# Tuning a minibinder against a Gemmataceae DUF4878 protein

The starting design was a 93-residue helical minibinder that rested against its target mainly through two helices. The target was a DUF4878 domain-containing protein from Gemmataceae, possibly just one domain of it.

Target sequence: MFALVASLVLFPTADEKVQPNPRQVAEKYLAAALADKPEEAIPLALEGRSTAEPETIKKLREVVAGQKLSLPTVLFSDKKGYALAVSDEIAVPEGANQANNRGVLVFTLKKNAGGAWLVKDIDVRGAKATEEEVKKAKKLFEDGKEIPPSKS

Starting binder sequence: SEDDLFEGITPRQMEYIADILSRMPPVDPRAAERLRRKDDILERYEAGEAPARLAREIVDLLEEVAADADDEVERVFAEMQVRQVKSYRKGYQ

Computed backbone of the complex, before any changes:
Amino acid sequence: MFALVASLVLFPTADEKVQPNPRQVAEKYLAAALADKPEEAIPLALEGRSTAEPETIKKLREVVAGQKLSLPTVLFSDKKGYALAVSDEIAVPEGANQANNRGVLVFTLKKNAGGAWLVKDIDVRGAKATEEEVKKAKKLFEDGKEIPPSKS
Amino acid sequence: SEDDLFEGITPRQMEYIADILSRMPPVDPRAAERLRRKDDILERYEAGEAPARLAREIVDLLEEVAADADDEVERVFAEMQVRQVKSYRKGYQ
Repeated sequence: MFALVASLVLFPTADEKVQPNPRQVAEKYLAAALADKPEEAIPLALEGRSTAEPETIKKLREVVAGQKLSLPTVLFSDKKGYALAVSDEIAVPEGANQANNRGVLVFTLKKNAGGAWLVKDIDVRGAKATEEEVKKAKKLFEDGKEIPPSKS
Repeated sequence: SEDDLFEGITPRQMEYIADILSRMPPVDPRAAERLRRKDDILERYEAGEAPARLAREIVDLLEEVAADADDEVERVFAEMQVRQVKSYRKGYQ
């Protein structure tokens, strides 16, 4: 009796409609890309962007080079349909960052017409320069929690 | 000269730039000239033209794309890319 009830309780009808949030999408893309599973990463990419191409996954693996990283910073505006995710600081190949051999991955994400978050672009940037970009995004998303009507 | 400011640009930095250019939307008629300029730049890059000479044209093109963005967030993201390419200049910061 309880085993059948537990099985019914575990049937997640409401969860089947919940879209992954932009943190979950970016983390899934990163994990799949670093595990060399482009078939899992590419479906999470915005169509027509380089993130949907296997070459981007190869370049990402080369930049990260086996280092462990996470995405401590994720900012998003559900109303604007955009997100920004920034990784831990890692060692990057010489020349990827003008200031030093340290950098971060910067993800931009966009929500499609169906409400799914997709990885738009991934850039390797200097950590200090990225702090300034995060400040701009906080202002943009904080002030943009209510998306203004489009001006025609 | 402004070309001298980009003399230190690396192959990996040029790869980032080429990736940005490949993302430019091809279907907007208002952007048809920018598409031709992008294709010209990419052809010259593949033909071995020095990245420093291309970088100024690239910044100009990216700034036009940012200025023409219909969406505030797209503009801010495009401006972020402009700032990154400019950061490849000597003495930036």

Every structure and change in binding described here came from computation, and none was checked by measurement.

The binder's fourth helix lay across the target's strands. At one end, binder residues V73, V76 and F77 met a patch formed by target Y82, T108, L140 and F141, with binder E72 and E74 reaching to nearby lysines. Farther along, binder M80, R83 and Q84 sat around target R125 and E133, and Y88 reached target Q98. The first helix brought R12 and Q13 to the target loop around P93 and G95, and R23 to target D121 and D123.

Each trial was compared with its parent, the best design up to that point. All substitutions were in the binder.

## Trial 1: Y88→L

Seemingly, the Y88→L variant's predicted affinity for the target was far lower than the parent's. Y88, late in the fourth helix, had rested against target Q98, whereas the leucine variant could not be placed on the target with confidence. Leucine is shorter and has neither a flat ring nor a hydroxyl, so it may have been a poor partner for this polar loop.

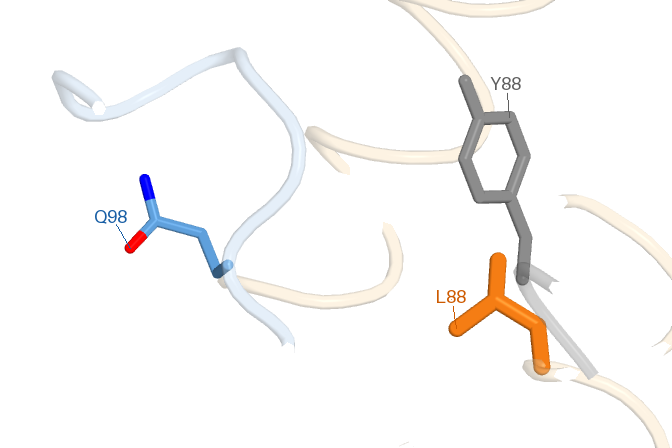
Y88→L beside target Q98, with the old side chain in gray, the new one in orange and the target in blue. In every panel, a dashed line is a polar contact in that particular model; the description keeps to bonds found in a majority of the models.

## Trial 2: E74→L

The E74→L variant was predicted to bind much less strongly than the parent. From the fourth helix, E74 had formed salt bridges with target K110 and K120 while touching and hydrogen-bonding to target Y82. Leucine can offer neither charge nor a side-chain hydrogen bond, which probably explains why no reliable binding arrangement emerged.

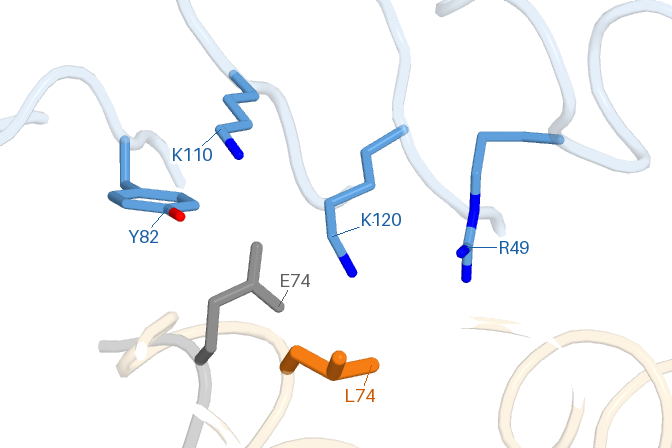
E74→L, laid onto the parent's pose, with target R49, Y82, K110 and K120.

## Trial 3: E72→Q

What E72→Q did to computed binding was reduce it sharply. E72, near the start of the fourth helix, had paired with target K80 and leaned on target L140. Glutamine keeps nearly the same shape, yet the variant's position on the target became uncertain. That suggested the negative charge mattered at this lysine-rich end of the site.

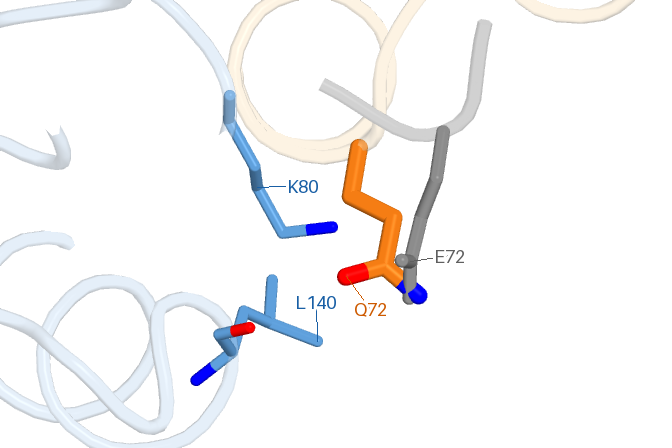
E72→Q with target K80 and L140.

## Trial 4: M80→D and R83→Y

With M80→D and R83→Y together, modelled affinity fell far below the parent's. In the middle of the fourth helix, M80 had lain against target R125 and E133, its backbone hydrogen-bonded to R125. Binder R83 had made a salt bridge with E133, though it also sat against the like-charged target K136.

The variant found no dependable pose. Aspartate may have been repelled by E133, and tyrosine could not keep the salt bridge, but this trial could not separate the two effects.

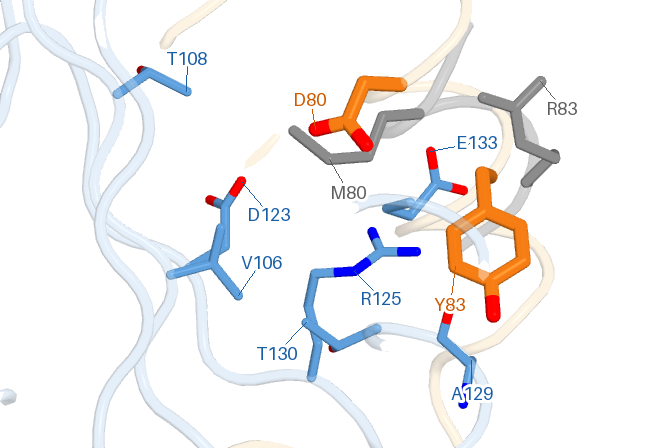
M80→D and R83→Y, laid onto the parent's pose, with target residues including T108, D123, R125 and E133.

## Trial 5: E74→P

It seemed from the prediction that the E74→P variant bound far more weakly than the parent. No clear pose replaced the one in which E74 had engaged target Y82, K110 and K120. Proline can strain a helix, but leucine had also fared badly here, so the simplest shared explanation was the missing carboxylate.

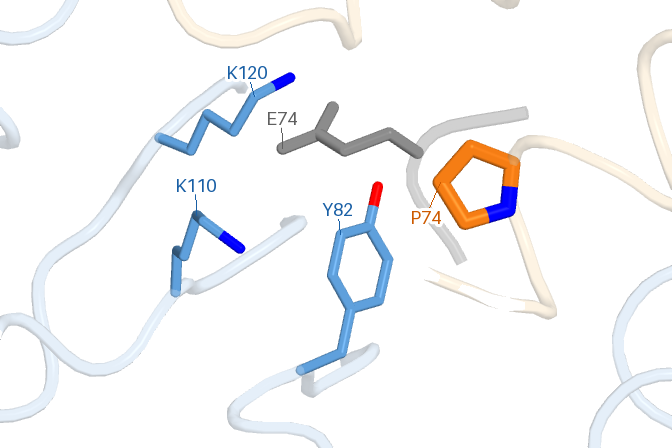
E74→P with target Y82, K110 and K120.

## Trial 6: Q13→L and D19→E

The combined effect of Q13→L and D19→E was to reduce predicted binding. Both sat in the first helix, where Q13 had touched target G95 and hydrogen-bonded to its backbone, and D19 had no consistent partner. The variant's placement was unreliable. Leucine's inability to make that hydrogen bond was a plausible cause, although the longer acid at position 19 could also have contributed.

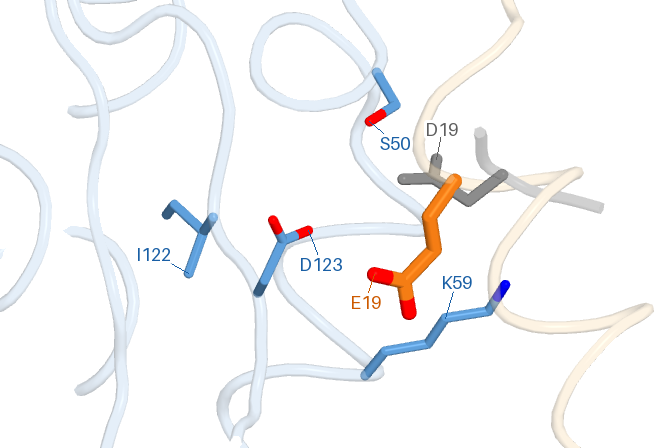
D19→E, laid onto the parent's pose, with target S50, K59, I122 and D123.

## Trial 7: V73→T

Compared with the parent, the V73→T variant had a much lower expected affinity. V73, on the fourth helix, had nestled among target Y82, L140, F141 and K80. Threonine is about the same size but swaps a methyl group for a hydroxyl, and the variant did not settle convincingly on the target. Burying a polar group in this largely greasy pocket was probably costly.

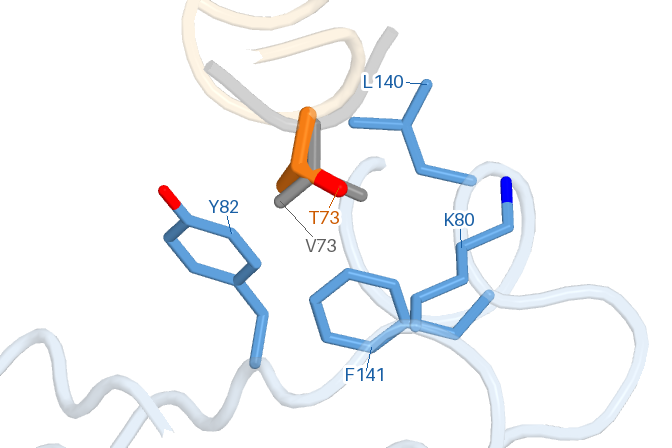
V73→T among target K80, Y82, L140 and F141.

## Trial 8: M80→K

The M80→K variant appeared, in the model, to bind much less strongly than the parent. Methionine had fitted against target R125 and E133, and with lysine there was no trustworthy pose. Lysine might have paired with E133, but it would also have brought positive charge close to R125. Taken with the earlier aspartate variant, this hinted that the spot suited a flexible, uncharged side chain.

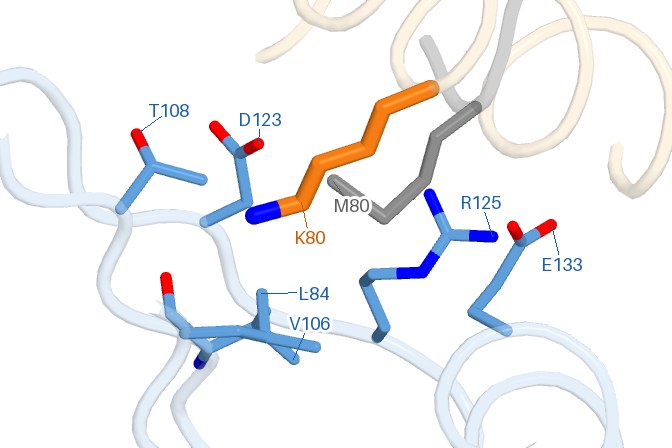
M80→K, laid onto the parent's pose, with target residues including V106, T108, R125 and E133.

## Trial 9: Q84→H

What Q84→H did to predicted binding was improve it. On the fourth helix, Q84 had hydrogen-bonded to target R125 and the backbone of target V124. Histidine stayed against R125 but hydrogen-bonded to target D123 instead. The binder also shifted, and its loop residue D71 gained a hydrogen bond to target Y82.

A histidine ring can lie against an arginine while donating a hydrogen bond to an acid, which may have suited these neighbors, though the shift could have helped too. Q84→H was carried forward in the new parent.

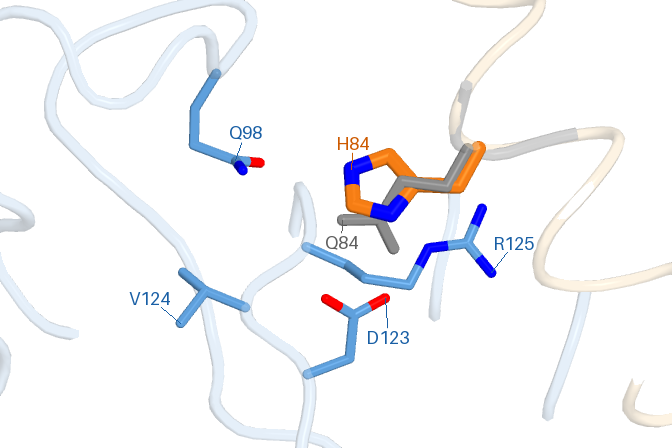
Q84→H with target Q98, D123, V124 and R125.

## Trial 10: R12→A

Seemingly, the R12→A variant's computed affinity was lower than the parent's. In this parent, R12 on the first helix had no lasting target contact, and alanine only grazed target E94 and G95.

The larger differences lay elsewhere. Binder R23 gained a salt bridge with target D121, and binder Q81 a hydrogen bond to target D123, but the hydrogen bonds from H84 to D123 and from the M80 backbone to target R125 disappeared. Arginine may have helped orient the binder through attraction to E94, although its direct contacts did not explain the result.

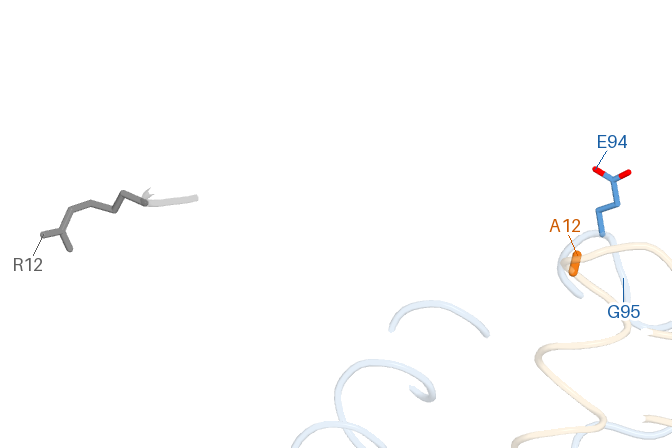
R12→A near target E94 and G95, with the old binder laid onto the new pose.

## Trial 11: Q81→L

The Q81→L variant was predicted to bind far less strongly than the parent. Q81, on the fourth helix, had no persistent target partner, yet the leucine variant could not be positioned with any certainty. The parent's contacts offered no explanation. Glutamine had reached target D123 in the previous trial, so a polar side chain may have been useful here.

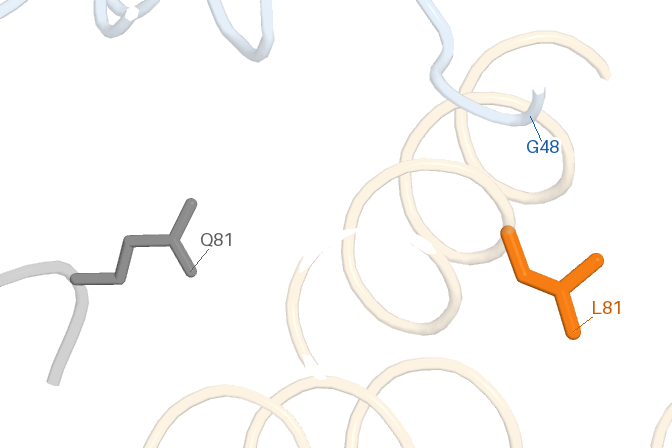
Q81→L, laid onto the parent's pose, with target G48.

## Trial 12: E72→R and M80→F

Together, E72→R and M80→F cut modelled binding steeply. In this parent, binder E72 touched target L140 without a salt bridge, while binder M80 lay against target E133 and kept its backbone bond to target R125. No convincing complex emerged for the variant. Arginine reversed the charge near the target's lysines, and phenylalanine put a rigid ring in place of a pliable chain. Either could have been responsible.

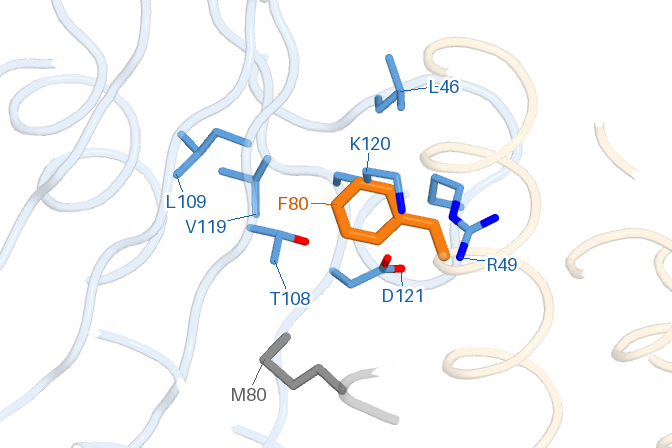
M80→F, laid onto the parent's pose, with target residues including R49, T108, K120 and D121.

## Trial 13: P25→V and R83→E

Predicted affinity for the variant with P25→V and R83→E was higher than the parent's. Position 25, in the loop after the first helix, made no regular target contact with either residue. Binder R83 had paired with target E133 while crowding target K136, whereas glutamate only brushed target R125.

Relief of repulsion from K136 may have outweighed the lost salt bridge, and removing proline may have relaxed the loop. Neither substitution was tested alone, and both were carried forward.

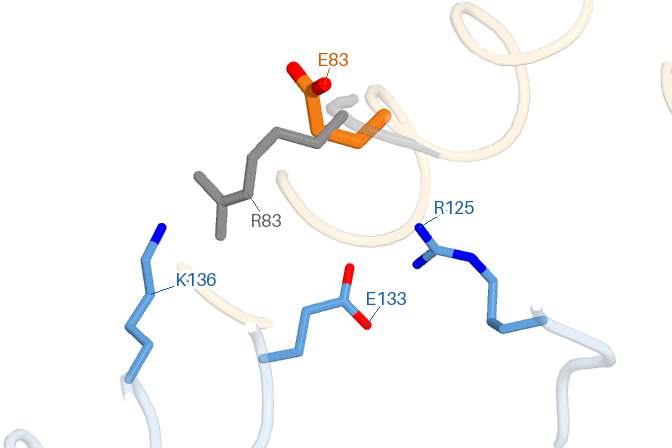
R83→E with target R125, E133 and K136.

## Trial 14: Y88→L

Tried on the updated parent, Y88→L again seemed to weaken predicted binding. Binder Y88 now hydrogen-bonded to the backbone of target G95 and A96 as well as resting on Q98, and leucine merely touched A96.

Elsewhere, contact with target F141 passed from binder V73 to F77, and binder Q81 gained a hydrogen bond to target R125 as the M80 backbone lost its own. Both leucine trials were consistent with this loop favoring tyrosine's reach and hydroxyl.

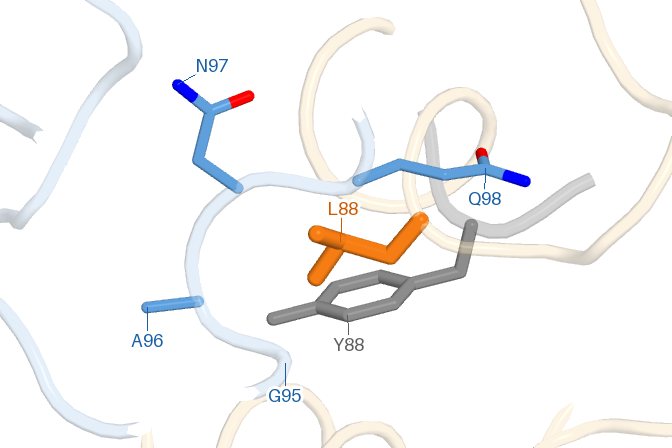
Y88→L with target G95, A96, N97 and Q98.

## Trial 15: V27→S

What V27→S did to expected binding was improve it. Neither valine nor serine at this loop position held a contact with the target. At a distance, binder V73 gained contact with target K80, and binder D71 lost its hydrogen bond to target Y82. These changes did not clearly explain the gain, though a small polar residue may have suited the binder's own loop. V27→S joined the parent.

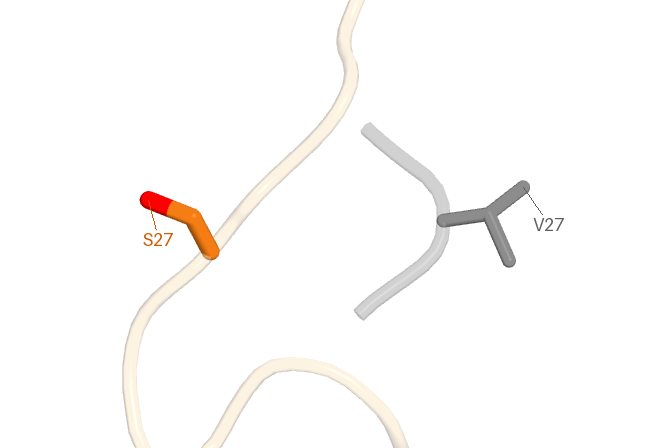
V27→S, with the old binder laid onto the new pose and no target residue close enough to be drawn.

## Trial 16: F77→Y

The F77→Y variant's modelled affinity was far below the parent's. F77, on the fourth helix, had pressed against target Y82 and T108. Tyrosine kept those contacts and reached target K120, and binder E72 regained its salt bridge with target K80.

The first helix, however, lost part of its grip. Binder D19 gave up a salt bridge with target K59, and binder R23 lost both its contact with target S50 and its hydrogen bond to the backbone of target I122. The added hydroxyl may have been enough to nudge the binder out of a close fit.

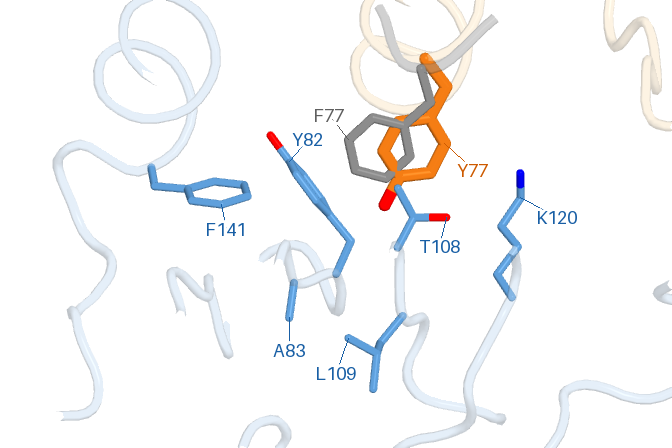
F77→Y with target residues including Y82, T108, K120 and F141.

## Trial 17: F77→L and Y88→Q

It seemed from the computation that the variant with F77→L and Y88→Q bound much less strongly than the parent. It had no well-defined pose. Leucine removed the ring that had met target Y82 and T108, while glutamine replaced the tyrosine that had reached target G95, A96 and Q98. Both positions had been sensitive on their own, so the loss could not be assigned to just one.

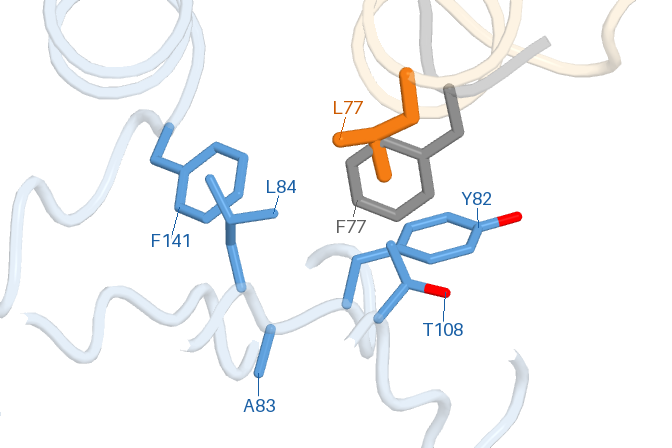
F77→L with target Y82, A83, L84, T108 and F141.

## The final design

The best design overall came from trial 15 and carried P25→V, V27→S, R83→E and Q84→H. It was predicted to bind far better than the starting design, with a confidently modelled interface.

Final binder sequence: SEDDLFEGITPRQMEYIADILSRMVPSDPRAAERLRRKDDILERYEAGEAPARLAREIVDLLEEVAADADDEVERVFAEMQVEHVKSYRKGYQ

Several contacts absent at the start appeared in this model. Binder R12 paired with target E94, D19 with target K59, and Q81 with target D123. Binder Y16 lay against target G95 and A96, and V25 against target R49. H84 also hydrogen-bonded to the backbone of target V124.

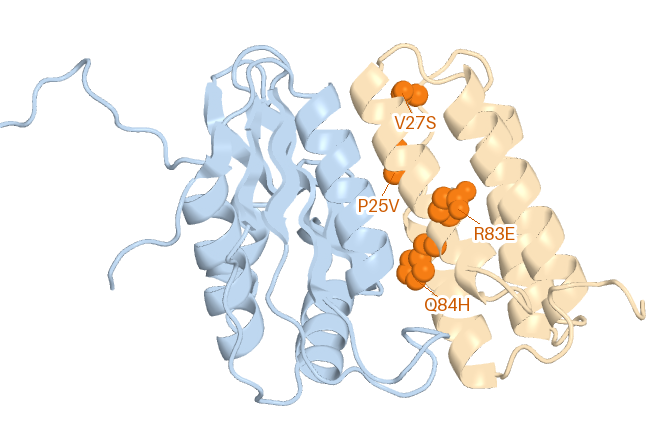
The whole final complex, with the target in pale blue, the binder in pale orange and the side chains that differ from the start as orange spheres.

## What this target wants from a binder

The predictions favored a fourth helix with closely fitted nonpolar side chains: valine at 73 for the pocket around target Y82, L140 and F141, phenylalanine at 77 against Y82 and T108, and methionine at 80 beside E133. Around that core, they favored glutamate at 72 and 74, near the target's lysines. Farther along, they preferred glutamine at 81 and histidine at 84 facing target D123, and tyrosine at 88 for the backbone of the G95 loop.

On the first helix, arginine at 12 was preferred to alanine, and D19 and R23 supplied salt bridges, though neither was tested alone. Serine at 27 was favored for unclear reasons, and valine at 25 and glutamate at 83 only as a pair.

The predictions argued against adding a hydroxyl at 73 or 77, putting lysine at 80, removing the charge at 72 or 74, or replacing the polar side chains at 81 and 88 with leucine.